Scientist: The target is a bacterial addiction module antidote protein of the HigA family: MQPSHPGVFIREEVLDELGLSIARGAEILGVRRATLSDLVNEKAALSPEMALRIEKAFAISMETLLRMQAWYDTWTMRQHADEITVDRYVPT

The starting design is a 67-residue minibinder: SKKEDKIAILRYIFIILKKKGLIDKEEFEKEFKKGIESAKEYLLEILKKNPENPWAYEFLIEEIERQ

Modelled complex:
């Protein structure tokens, strides 16, 4: 089962739960509206800087947010594993 | 904080289960009003009944216990 993109969590469980529009959320986070829009619409990954801004504003730790991104990215890449060929390094 | 992180983890698992049609917002919020532990046990029961999602079960257990 695919994990949800962290942007879905931020939109639904942070912004919507607090009654915040994307525009208002961007003001609170100190970012451009387009930057937050791309995140919550799954067009951009959650960056460490954005995770820190969300931690400061909404008290969800940067570590927790970045683990959501890591699991989403790990699952996504595993779906393409057979398309990538890299030999295991064998030490001399 | 640890409380906010536990809530975030529970809500993240809720979104995943909601997208699969296994729970809706009303059901989750009803359990959440009873407390964090009630919501956790409710999500764990759903995950146990739907074993095709072992990743979500382990994520919930590991991240809650990390806090």
């Amino acid at each position: 089962m695919q994990p949800s993109h962290p942007g879905v969590f931020i939109r639904e469980e942070v912004l919507d739960e607090l009654g915040l529009s994307i525009a208002r959320g961007a003001e609170i986070l100190g970012v451009r509206r387009a930057t937050l829009s791309d995140l919550v619409n799954e067009k951009a990954a959650l960056s460490p800087e954005m995770a820190l801004r969300i931690e400061k504003a909404f008290a969800i730790s940067m570590e927790t947010l970045l683990r959501m991104q890591a699991w989403y990215d790990t699952w996504t890449m595993r779906q393409h594993a057979d398309e990538i060929t890299v030999d295991r390094y064998v030490p001399t | 904080s640890k409380k906010e992180d536990k809530i975030a983890i529970l809500r993240y698992i809720f979104i995943i289960l909601k997208k699969k049609g296994l729970i809706d917002k009303e059901e989750f919020e009803k359990e959440f009003k009873k407390g964090i532990e009630s919501a956790k046990e409710y999500l764990l029961e759903i995950l146990k009944k739907n074993p095709e999602n072992p990743w979500a079960y382990e994520f919930l257990i590991e991240e809650i216990e990390r806090q």

Where does it sit?

Colleague: The site takes in the target's first four residues, a helical stretch with V8, F9 and the acidic E12, E13 and E17, the loop from A59 to S61, and helical residues E63, T64, R67, M68 and W71. The binder meets it mainly with helices 1 and 4. All structures and effects on binding here are computed predictions, not measurements.

Scientist: What does Y12N do to the binder?

Colleague: Y12, on helix 1, lies against target S4, F9 and M68 and hydrogen-bonds to the S4 backbone. With asparagine, predicted binding is far weaker. The binder can't be placed reliably, so there are no new contacts to describe. Asparagine is probably too short and polar to stand in for the ring.

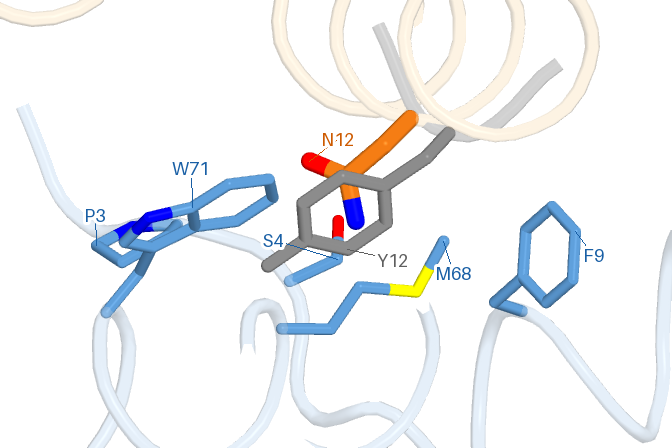
Y12N near target P3, S4, F9, M68 and W71, with the old side chain gray, the new one orange and target residues blue. These views use one predicted model apiece and draw its polar contacts as dashes; a bond that most other predictions lack is treated as absent in the text.

Scientist: And E52N?

Colleague: Binder E52 sits in a loop and only grazes target M1. The substitution is predicted to be harmless, though no real help, so the starting design stays. Asparagine is just as peripheral, which may be why losing the charge matters little.

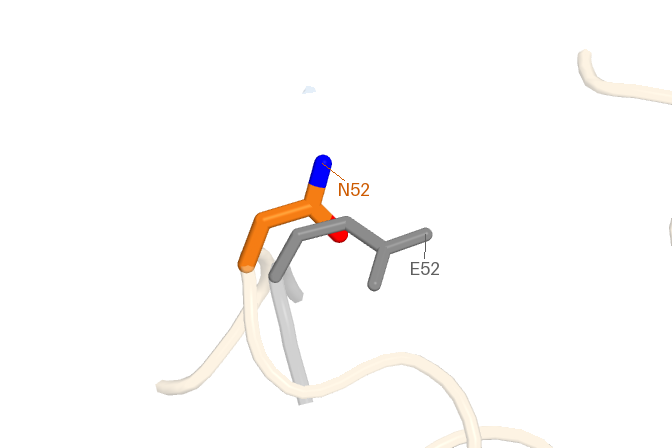
E52N, with no target residue close enough to be drawn.

Scientist: What about I15L?

Colleague: I15, on binder helix 1, touches target V8, F9 and E13. Predicted affinity is higher with leucine, and this design becomes the parent, the one further substitutions are made on. L15 meets target S4, V8 and F9. Binder R11 gains a salt bridge to target E17, while binder A8 loses touch with target F9. Moving the side chain's branch one carbon outward may let the helix settle better.

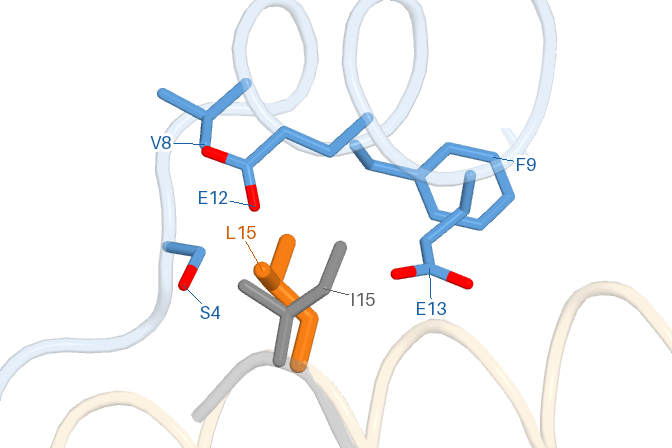
I15L beside target S4, V8, F9, E12 and E13.

Scientist: Suppose L15V and I16N go in together.

Colleague: Binder L15 covers target S4, V8 and F9, and its neighbor I16 rests on target M1 and P3. The modelled interaction gets weaker, so the parent stays. V15 reaches only target V8 and E13, N16 hydrogen-bonds to target S4, and binder R11 loses its bridge to target E17. The hydrogen bonds seem not to repay the lost contacts, though neither substitution can be blamed alone.

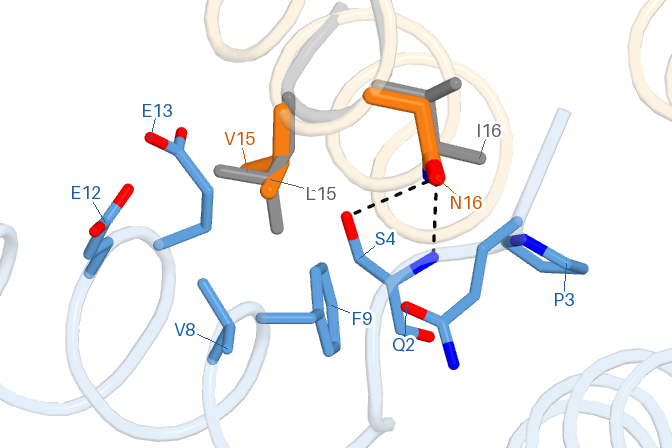
L15V and I16N with target Q2, P3, S4, V8, F9, E12 and E13.

Scientist: How does E4F with R11A fare?

Colleague: Both are on binder helix 1, where E4 touches target A59 and R11 forms salt bridges with target E13 and E17. By the model, this design is much less likely to bind. F4 still touches A59 and A11 still touches E13, but both bridges are gone. That is a plausible cause, although the pair doesn't isolate it.

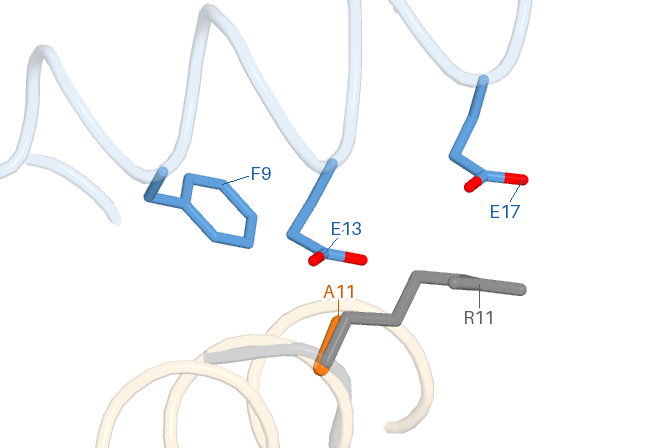
R11A with target F9, E13 and E17.

Scientist: And E4R with R11F?

Colleague: The same contacts are at stake, with target A59 and the two glutamates. Predicted affinity is far lower. Binder R4 lies against target A59 and I60 and hydrogen-bonds to the backbone of target F58, while binder F11 touches target E13 without pairing with its charge. An arginine at position 4 apparently can't replace one facing the acidic patch.

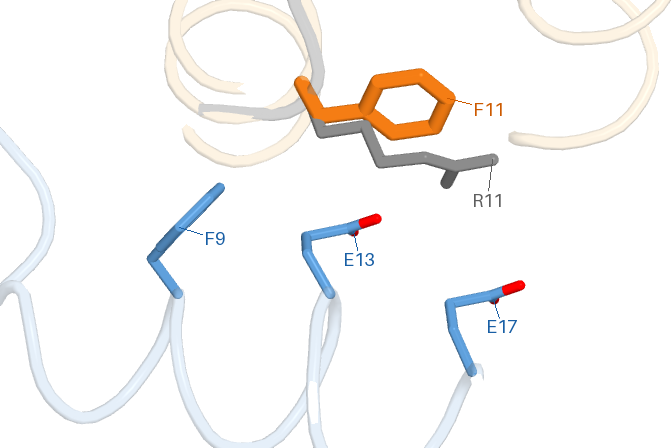
R11F with target F9, E13 and E17.

Scientist: What happens with R11Y plus Y12I?

Colleague: In the parent, R11 bridges to target E13 and E17, and Y12 contacts target S4, F9 and M68. Predicted binding is much weaker, and no trustworthy arrangement of the complex emerges. Removing a charge and a hydrogen-bonding ring together may cost two anchors, but their shares can't be separated.

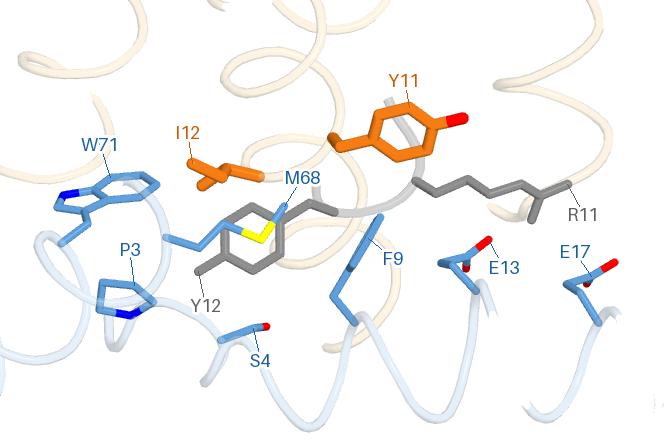
R11Y and Y12I with target P3, S4, F9, E13, E17, M68 and W71.

Scientist: What about K2R with W55K?

Colleague: Binder K2 is in a loop and has no lasting contact with the target. W55, on binder helix 4, touches target M1, P3 and W71 and hydrogen-bonds to the M1 backbone. The pair is predicted to be helpful, and joins I15L in the parent. R2 still has no regular partner, and K55 touches only target W71, but binder Y12, I13 and I16 now reach that ring too. Removing a bulky tryptophan may let helix 1 close around it, though a contribution from K2R can't be excluded.

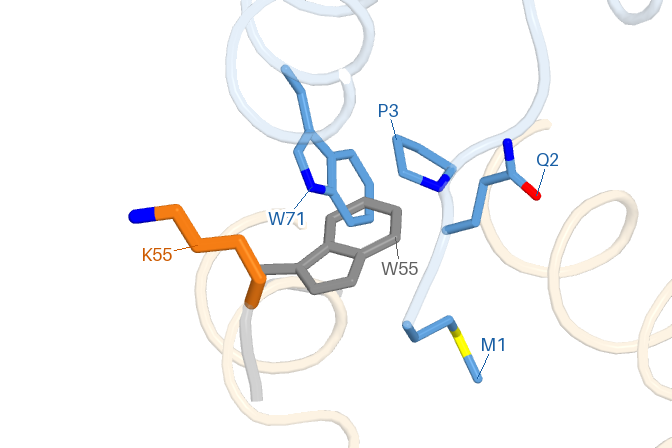
W55K with target M1, Q2, P3 and W71.

Scientist: On that parent, what does F59L do?

Colleague: F59, on binder helix 4, lies against target R67 and W71. Leucine gives lower predicted affinity and isn't kept. It holds on to W71 but loses R67, and binder I13, I16 and K55 all lose contact with W71. The broad aromatic ring probably supports that whole cluster.

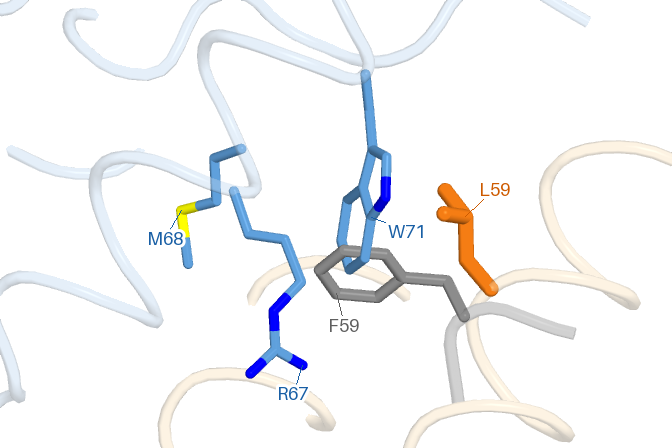
F59L with target R67, M68 and W71.

Scientist: And if L60A accompanies F59L?

Colleague: Binder F59 touches target R67 and W71, whereas binder L60 has no consistent target contact. Predicted binding is weaker than the parent's. L59 now leaves the interface, and binder A60 and Y57 meet target W71 while binder I16 and K55 lose it. Helix 4 seems to shift without recovering what the phenylalanine provides.

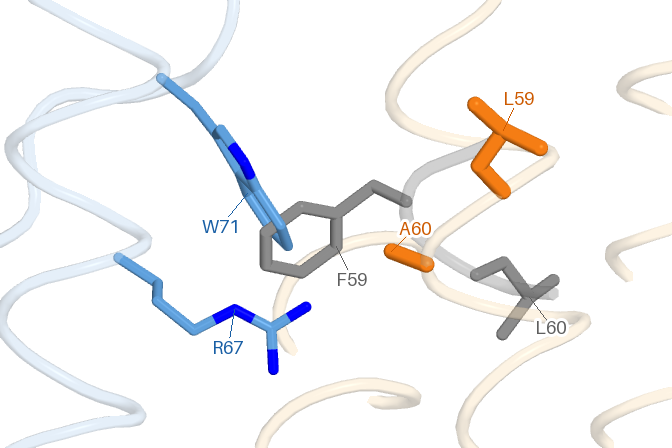
F59L and L60A with target R67 and W71, the old binder laid onto the new pose.

Scientist: How do L15V and I16N behave on this parent?

Colleague: Here binder L15 touches target S4, V8, F9 and E13, and binder I16 touches target M1, P3 and W71. The modelled interaction gets far weaker. V15 keeps only V8 and E13, and N16 trades its packing for hydrogen bonds to target S4. Binder R11 loses target E17, and binder I13 loses target W71. The drop may be larger on this parent because there is now packing around W71 to disrupt.

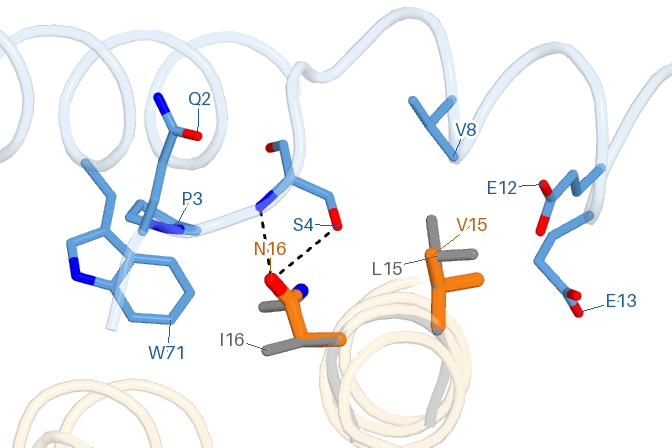
L15V and I16N with target Q2, P3, S4, V8, E12, E13 and W71.

Scientist: What about R11F by itself?

Colleague: Binder R11 pairs with target E13 and E17, and the substitution is predicted to be very harmful. F11 touches E13 but forms neither bridge. Binder D5, F14 and I16 also lose packing against target S61, E13 and W71, respectively. With position 4 unchanged, this suggests that bulk can't replace the charge.

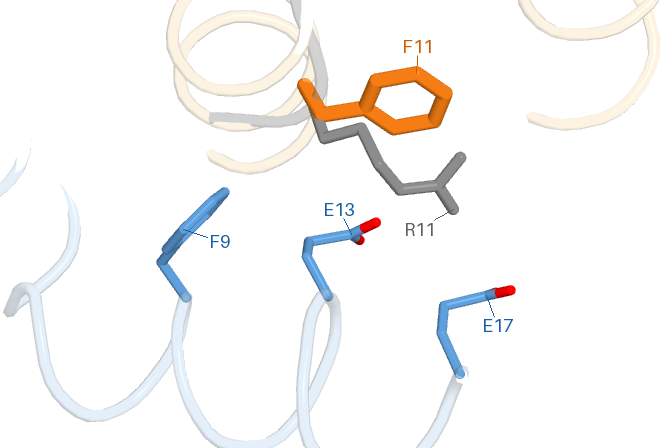
R11F beside target F9, E13 and E17.

Scientist: And K25R?

Colleague: K25, on binder helix 2, forms a salt bridge with target E17. With arginine, the design is less likely to bind, by the model. R25 bridges to both target E13 and E17, but binder R11 loses E17 and binder I13 loses target W71, alongside some gains elsewhere. The two arginines may compete for the same acidic patch.

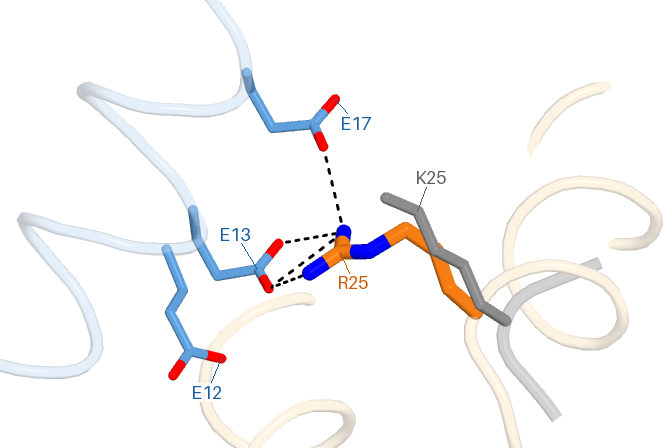
K25R with target E12, E13 and E17.

Scientist: What does L15D do?

Colleague: Binder L15 lies on target S4, V8, F9 and E13. Predicted affinity is much lower with aspartate. D15 hydrogen-bonds to target S4, but gives up the hydrophobic packing and puts a negative charge near target E12. Salt bridges from binder R11 to target E17 and from binder K18 to target E13 also go. Repulsion and lost packing probably both contribute.

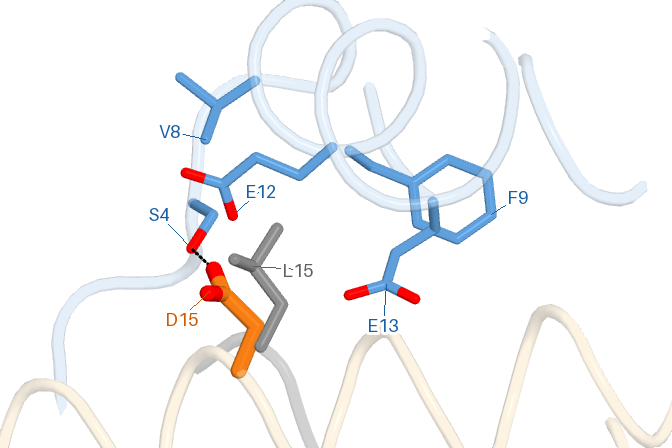
L15D with target S4, V8, F9, E12 and E13.

Scientist: How about A8W with L15M?

Colleague: On binder helix 1, A8 touches target I60, and L15 covers target S4, V8, F9 and E13. Predicted binding is far weaker. W8 adds target F9, and M15 exchanges target S4 for E12. However, binder E4 loses target A59, and binder D5 loses its hydrogen bond to the backbone of target S61. Tryptophan may wedge the start of the helix away from that loop, although methionine could share the blame.

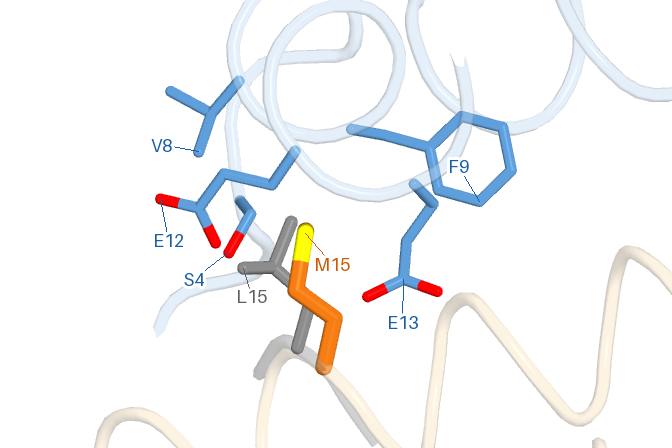
L15M with target S4, V8, F9, E12 and E13.

Scientist: And R11A alone?

Colleague: It replaces the binder arginine that bridges to target E13 and E17, and the modelled interaction gets much weaker. A11 only rests against E13, and binder K18 loses its bridge to that glutamate as well. Since small and large neutral side chains both fare badly here, the missing salt bridges are the likeliest reason.

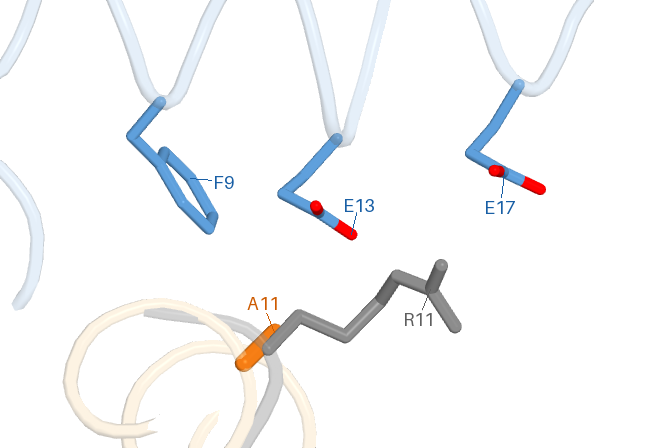
R11A beside target F9, E13 and E17.

Scientist: Which design comes out best overall?

Colleague: The one carrying K2R, I15L and W55K, whose predicted binding is far stronger than the starting design's and whose interface is modelled with confidence.

Its sequence is: SRKEDKIAILRYIFLILKKKGLIDKEEFEKEFKKGIESAKEYLLEILKKNPENPKAYEFLIEEIERQ

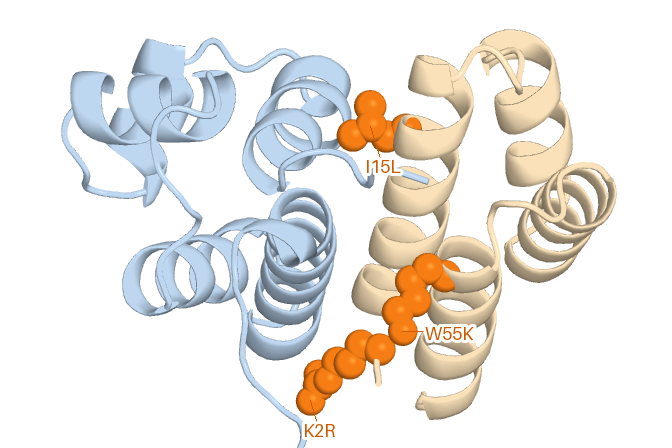
The whole final complex, with the target pale blue, the binder pale orange and side chains that differ from the start as orange spheres.

Scientist: So what does this target want from a binder?

Colleague: The predictions favor a helix that combines positive charge with closely fitted hydrophobic side chains. On the binder, that means arginine at 11 facing target E13 and E17, tyrosine at 12 reaching target S4, F9 and M68, and leucine at 15 over target V8 and F9. Lysine is preferred to arginine at binder position 25.

Around target W71, they favor phenylalanine at binder position 59. Paired substitutions also point, less firmly, to a hydrophobic residue at 16, lysine over tryptophan at 55, and a small residue at 8 beside target I60.

They argue against a neutral residue at binder position 11, a short polar one at 12 or an acidic one at 15, and against gaining a hydrogen bond or salt bridge at the cost of that packing or of binder R11's hold on the two glutamates.